Q: The target is a putative thioesterase domain protein from a BD1-7 clade bacterium. What is its site like for this 87-residue minibinder?

Target: MTNTLIDRLSEFVNENLPLMVNMGVSVESYDSKELVIQAPLSLNHNDKGTGFGGSLYCLCVMDAIGLAFMKCFEHGIDPDLVVGRAEIEYKAPVNSKNIQARSVSPDDKQWDEFFRDYEEFGKAAISLESHIHENGSVAVTFRGRFAIIGER

Starting binder: SDDDDDFGLDFGLKDAKKSLQKAFKDFLKKYGLDDDDNELSFEFKDGKPKFVLEFDEDNWVPLNQFLNLMAALWFPFDFVDDVLSNH

Predicted complex (target, then binder):
């Protein structure tokens, strides 16, 4: 369903975001409703062997903004995206060997408004979330606000 | 927030806040954003760290620059991870 979109996002990451490449970030899955991005603990741990807070932050940001990339790709747009706000809460340690951040799409109405605003004003903003779970509970919660300001 | 909460836990947290604010100010200065209403807040809510970065509407940052900021802030995150790991 989305192999081409996963390849497009992966290519963008690999070509433009050296920090993500150094963290070993990869796109795990996308089904139009949820984007899952992952990174190995082995490249992203602190001296205690748990997920390094800076890596967890960057993974969540990439997951949340990655959802906006995917929605733009679905609309035939190669977007120029910017970050306006980023909020993270660290609720529990992360020690899974494969760290996964999950972003669930907001309601389609929010995307309709986003693309309508872009078409009308040349820019639009949206708020997106990402979460990392550990042992069935939320270990990290991220909320971000992103804008499209043009095309690449 | 009350001084009692900060005082009771505050040696590492105070240093982490100070280091985060310095790294954020250095980033803003490096990229010419130090004249704008950009904000970094660090708080310890319900025993858990919370970070908020907010950029002035005229100075929202490209993703790669934002990630560079995260790299510049990583040293203070070691304290946050240590607190989480020890509890």
């Amino acid at each position: 369903m989305t192999n081409t979109l996963i390849d497009r996002l992966s290519e963008f990451v690999n070509e433009n975001l050296p920090l993500m490449v150094n963290m070993g970030v990869s796109v795990e899955s996308y089904d139009s409703k949820e984007l899952v991005i992952q990174a190995p603990l082995s490249l992203n741990h602190n001296d205690k062997g748990t997920g390094f807070g800076g890596s967890l932050y960057c993974l969540c940001v990439m997951d949340a903004i990655g959802l906006a990339f995917m929605k733009c790709f679905e609309h035939g747009i190669d977007p120029d995206l910017v970050v306006g706000r980023a909020e993270i809460e660290y609720k529990a340690p992360v020690n899974s060997k494969n760290i996964q951040a999950r972003s669930v799409s907001p309601d389609d109405k929010q995307w309709d408004e986003f693309f309508r605003d872009y078409e009308e004003f040349g820019k639009a903003a949206i708020s997106l979330e990402s979460h990392i779970h550990e042992n069935g509970s939320v270990a990290v919660t991220f909320r971000g606000r992103f804008a499209i300001i043009g095309e690449r | 927030s009350d001084d009692d909460d900060d005082f009771g836990l505050d040696f590492g947290l105070k240093d982490a806040k100070k280091s985060l604010q310095k790294a954020f100010k250095d980033f803003l200065k490096k990229y010419g954003l130090d004249d704008d209403d950009n904000e970094l807040s660090f708080e310890f809510k319900d025993g858990k760290p919370k970070f908020v970065l907010e950029f002035d509407e005229d100075n929202w940052v490209p993703l790669n620059q934002f990630l560079n900021l995260m790299a510049a802030l990583w040293f203070p995150f070691d304290f946050v991870d240590d607190v989480l790991s020890n509890h």

A: It offers an exposed strand edge beside a largely hydrophobic patch of helices and loops. Every structure and binding outcome here is a computed prediction, not a measurement.

Q: The first variant carries N64→D and L84→V. Binder N64 grazes target N16 and L17, and L84 rests on target Y90. What happens?

A: It ranks about level, so the start remains the parent sequence, the best design so far. Valine touches target Y90, A92 and P93 without evident benefit.

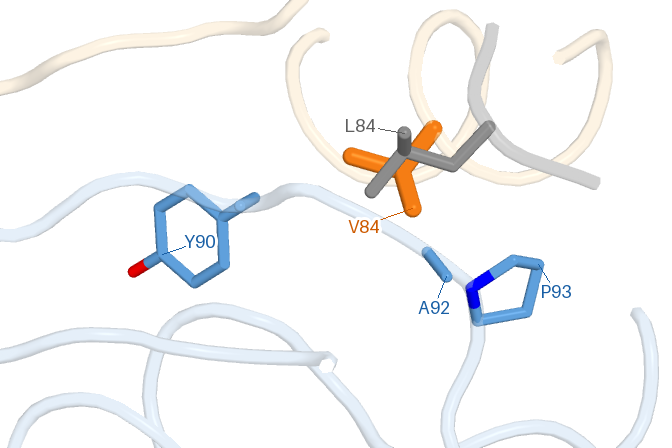
L84→V by target Y90, A92 and P93, with the old side chain gray, the new orange and the target blue. Dashes in these pictures mark polar contacts in a single prediction; the text counts only contacts that most of the models share.

Q: What about W60→Y and A71→Q? The loop tryptophan covers target V82 through G84, A125 and R145 through A147; the alanine has no steady contact.

A: This ranks higher and becomes the parent sequence. Tyrosine keeps target V82 through G84 and A147, while glutamine reaches target L19. Either mutation could be responsible.

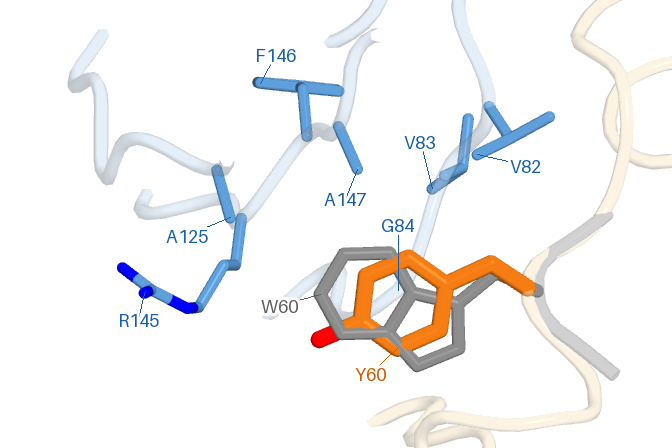
W60→Y by target V82, V83, G84 and A147.

Q: Next come K48→T, L63→K, F66→W and L84→F. The originals touch, respectively, target K91; L17 and I65; V61, V83 and A86; and Y90, A92 and P93.

A: The variant ranks far lower, with no reliable placement. Charge and extra bulk in a hydrophobic patch are plausible causes.

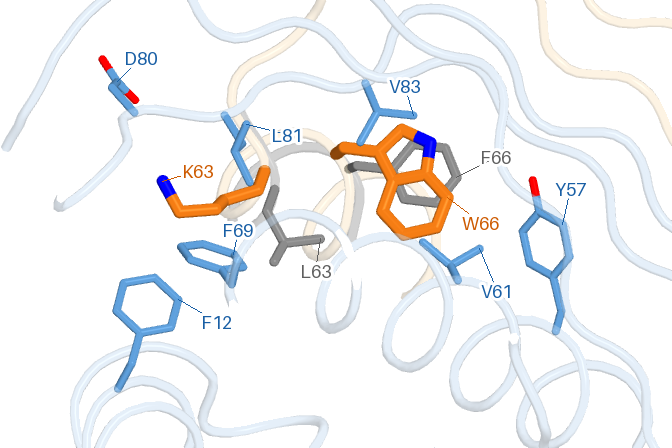
L63→K and F66→W with target F12, Y57, V61 and V83.

Q: And K50→N with Y60→R? The lysine forms a salt bridge with target E87, and the tyrosine covers target V82 through G84.

A: Far lower. Asparagine trades that bridge for hydrogen bonds, and arginine sits near target R145, where like charges probably repel.

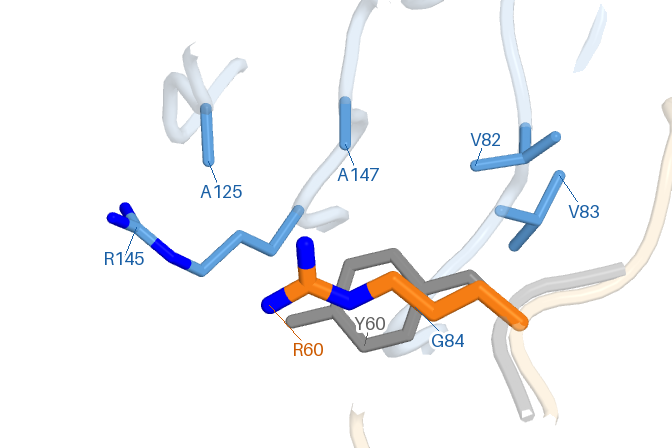
Y60→R by target V82, V83 and R145.

Q: How do L53→I, N59→D and S85→N fare? Binder L53 pairs backbones with target A86, binder N59 lacks steady contacts, and the serine touches target K48.

A: They rank higher, and all carry forward. Isoleucine keeps the pairing, while the new asparagine adds target P93 and a hydrogen bond to target T50. Its longer reach may help, though it isn't tested alone.

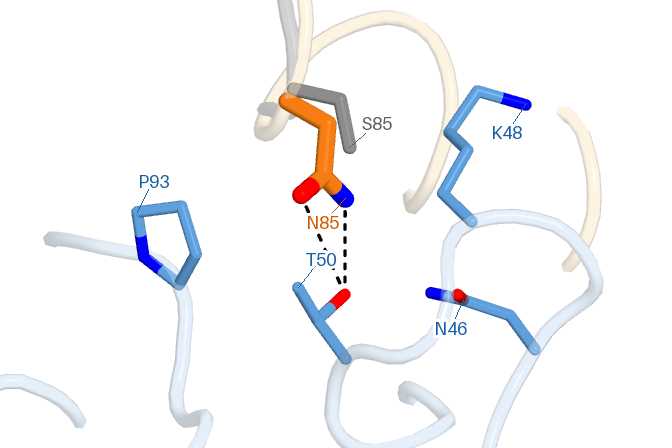
S85→N by target K48, T50 and P93.

Q: Consider K48→Y, L63→W, N64→Y and F66→K. The old residues touch target K91, M62, N16 (faintly) and V83, respectively, among others.

A: The ranking is far lower, and no dependable complex emerges. Burying lysine where phenylalanine sat is probably costly, and tryptophan may crowd the patch.

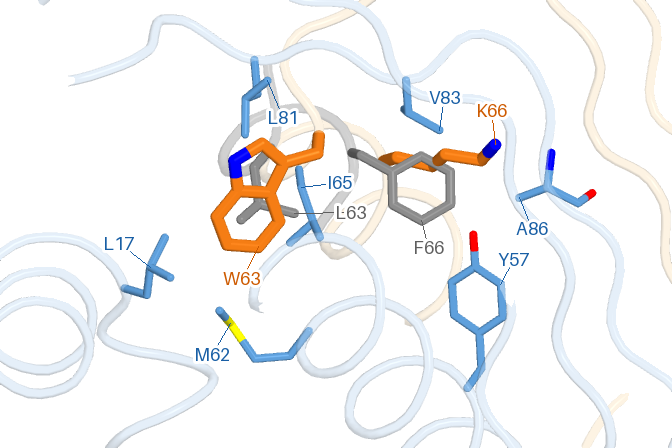
L63→W and F66→K with target L17, M62, I65 and V83.

Q: What of I53→Y, E54→A, W74→H and N85→S? In order, the originals pair with target A86, bridge to R85, cover L19, F52, G54 and C58, and hydrogen-bond to T50.

A: Together they rank far lower. The salt bridge, the T50 bond and a backbone bond to target G84 disappear, and histidine only brushes target F52. The losses likely add up.

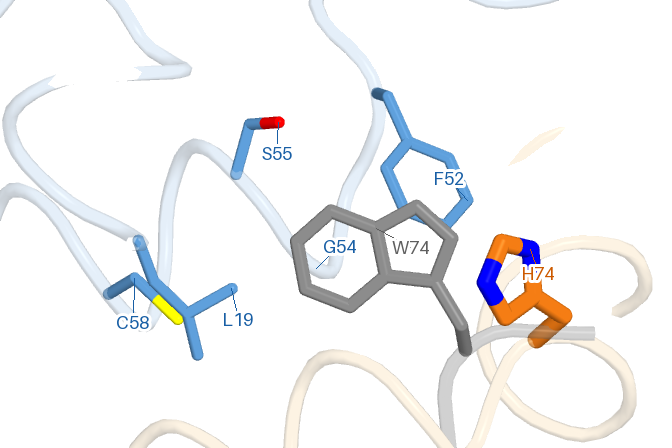
W74→H by target L19, F52, G54 and C58.

Q: And F11→E with L84→V? The phenylalanine has no steady target contact; the leucine meets target Y90, A92 and P93.

A: The rank hardly moves, so the parent sequence stays. Valine keeps all three contacts, suggesting a smaller hydrophobic residue suffices.

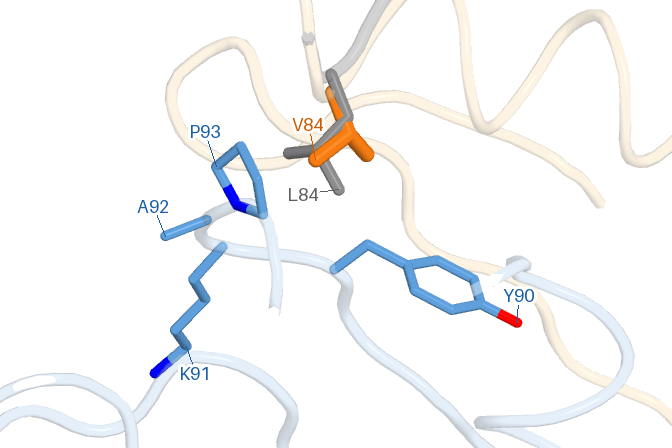
L84→V by target Y90, A92 and P93.

Q: Take E54→Q, F55→T, Q71→R and L84→A, at positions touching target R85, G84, L19 and Y90, respectively.

A: This variant ranks far lower and cannot be placed confidently. Losing the charge partner of target R85 and some hydrophobic bulk may contribute.

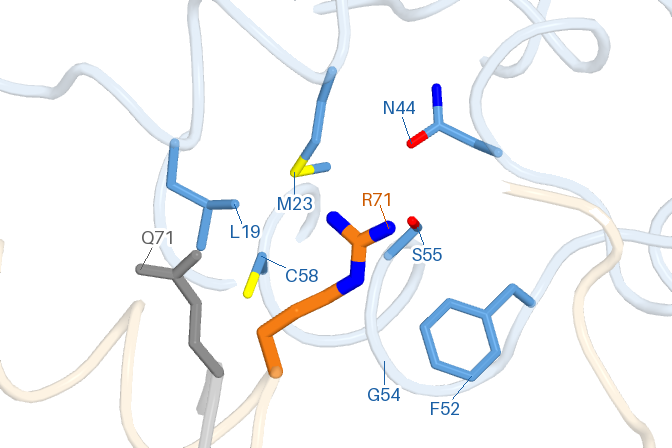
Q71→R with target L19, M23 and F52.

Q: What about K48→R and D78→E? The lysine lies against target K91, and the aspartate skims target F52.

A: They rank about the same and aren't kept. Both preserve charge and contacts, which probably explains it.

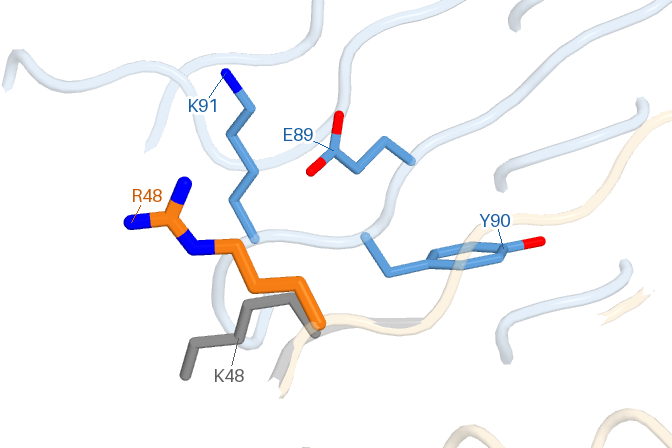
K48→R by target E89, Y90 and K91.

Q: Next are L63→R, F66→Y and D82→L. The leucine touches target L17, M62 and I65, the phenylalanine target V61, V83 and A86, and the aspartate bridges to target K48.

A: These rank far lower. Arginine leaves the hydrophobic patch for target D80, near the like-charged R152. Tyrosine hydrogen-bonds to target Y57, and binder position 82 loses its bridge. The new polar contacts apparently cannot compensate.

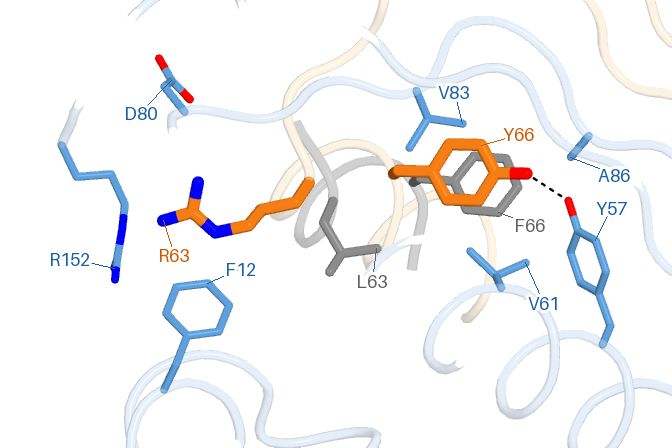
L63→R and F66→Y with target Y57, D80 and R152.

Q: How about W74→P, D78→N and L84→V? The tryptophan covers target L19, F52, G54 and C58; the others graze target F52 and rest around Y90, respectively.

A: The variant roughly ties, leaving the parent sequence in place. Valine holds its contacts, but the other two lose theirs. The contacts don't explain why that is tolerated.

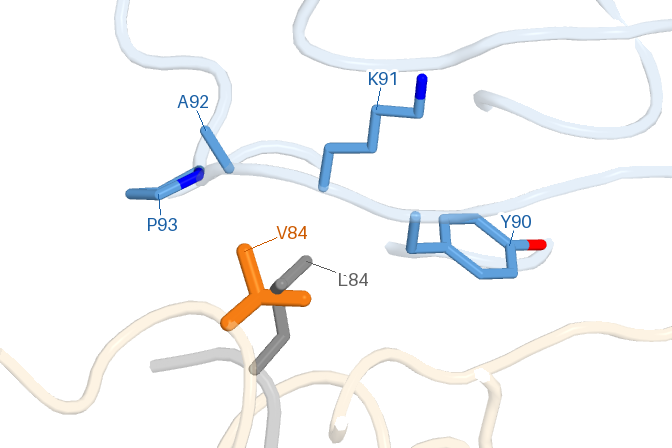
L84→V by target Y90 through P93.

Q: And K45→W, E54→R, V61→N and L84→I? The first two originals bridge to target E89 and R85, the valine bonds to target V83's backbone, and the leucine meets target Y90.

A: It ranks far lower, with no trustworthy binding arrangement. Removing two salt-bridge partners and putting arginine opposite target R85 may be to blame.

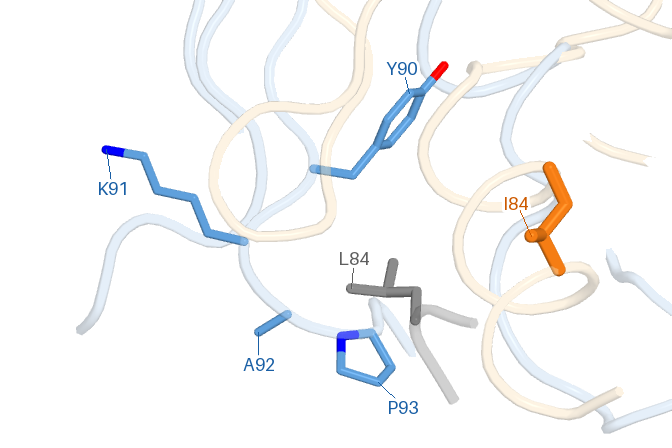
L84→I, laid onto the earlier pose, by target Y90, A92 and P93.

Q: What do P49→E, F51→P, V52→E and N85→V do? The first two positions pair backbones with target Y90 and I88; the others touch target E87 and T50.

A: They rank far lower. The binder shifts, three mutated positions lose steady contact, and its E52 nears target E87, a like charge. Proline lacks a backbone NH, so it probably breaks the strand pairing.

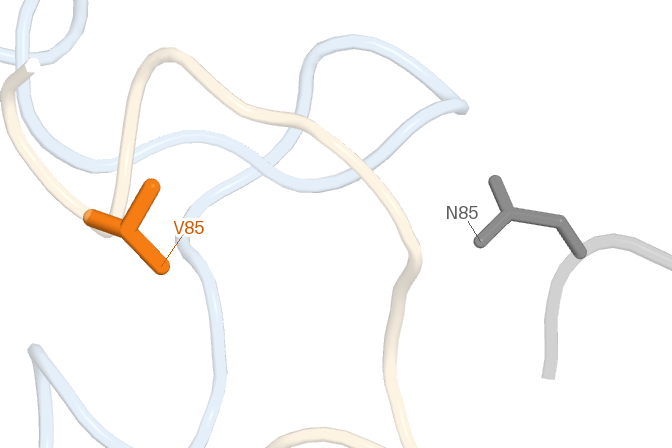
N85→V, with the old binder laid onto the new pose and no target residue close enough to draw.

Q: Consider K50→F, V61→A and L67→F. The lysine bridges to target E87, the valine bonds to target V83, and the leucine touches target L17, L19, M20 and C58.

A: The ranking is essentially unchanged, and none is kept. The bridge goes, the backbone bond survives, and binder F67 adds target V61 and M62. Gains may offset losses.

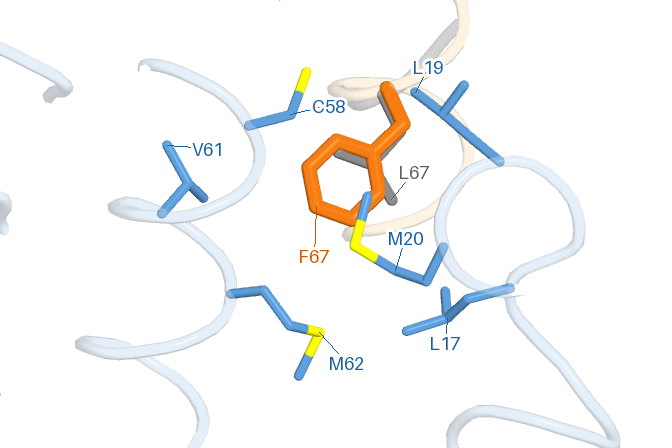
L67→F by target L17, M20, C58, V61 and M62.

Q: What of L63→A, V80→Y and D81→Y? The leucine touches target L17, M62 and I65, the valine target Y90, and the aspartate hydrogen-bonds to target N46 and G53.

A: This one ranks lower. Alanine scarcely reaches its patch, binder Y80 lacks steady contact, and binder Y81 bonds to target V94's backbone instead. Looser packing and lost hydrogen bonds may both matter.

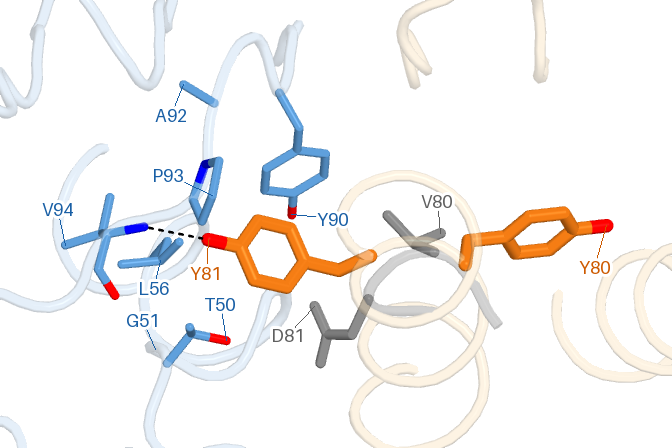
D81→Y and V80→Y with target G51, L56, Y90 and V94.

Q: And D37→K, E39→S, F51→S and M70→L? Neither acidic residue has steady target contacts. The phenylalanine lies against target Y57 and I88, the methionine against target Y57 and C58.

A: It ranks higher, giving a new parent sequence. Binder S51 retains only the backbone bond to target I88, and leucine keeps methionine's partners. These contacts don't explain the gain.

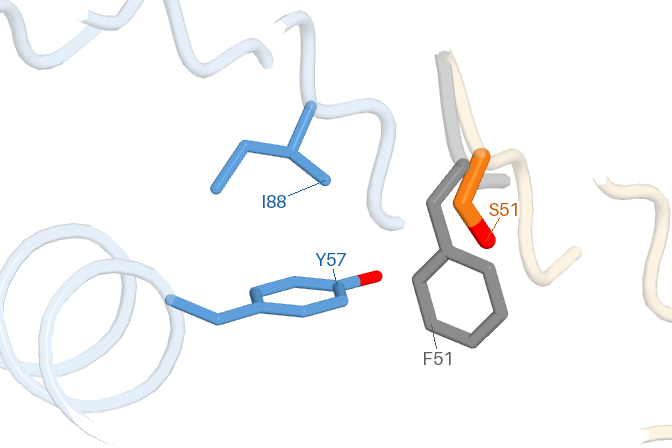
F51→S by target Y57 and I88.

Q: How about S51→F with H87→L? The serine pairs with target I88, and the histidine has no steady contact.

A: They rank about level and aren't adopted. Phenylalanine touches target Y57, I88 and Y90 to little effect, suggesting that the backbone matters more here than the ring.

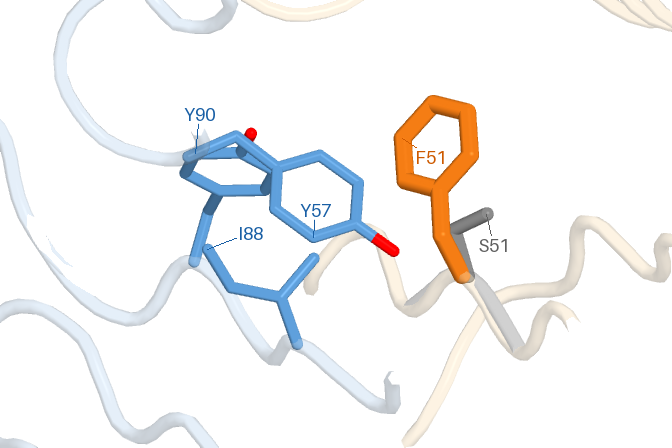
S51→F by target Y57, I88 and Y90.

Q: Which design is best overall?

A: The one carrying D37→K, E39→S, F51→S, L53→I, N59→D, W60→Y, M70→L, A71→Q and S85→N. It ranks far higher than the start, with a confidently predicted interface.

Final binder: SDDDDDFGLDFGLKDAKKSLQKAFKDFLKKYGLDDDKNSLSFEFKDGKPKSVIEFDEDDYVPLNQFLNLLQALWFPFDFVDDVLNNH

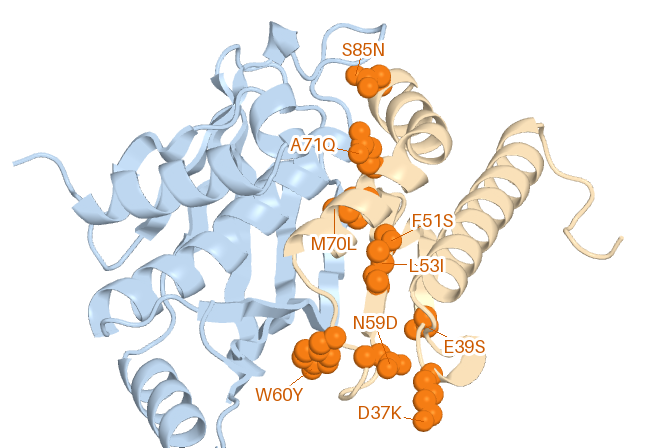
The final complex, with the target pale blue, the binder pale orange and changed side chains as orange spheres.

Q: What does this target want from a binder?

A: The predictions favor a strand whose positions 49, 51, 53 and 55 pair with the backbone of target Y90, I88, A86 and G84. Binder E54 complements target R85, and every variant replacing it ranks far lower, though always alongside other mutations.

They also favor an uncharged aromatic at binder position 60 and hydrophobic residues at 63, 66, 67, 70 and 77, covering target L17, F52, Y57, C58 and V83. Near the helix end, binder D81, D82 and N85 supply polar partners for target G53, K48 and T50. Binder position 84 accepts leucine or valine, and W74 appears replaceable.

Judging from combined mutations, avoid proline at binder position 51, charges at 63 or 66, and like charges facing target R85, E87 or R145.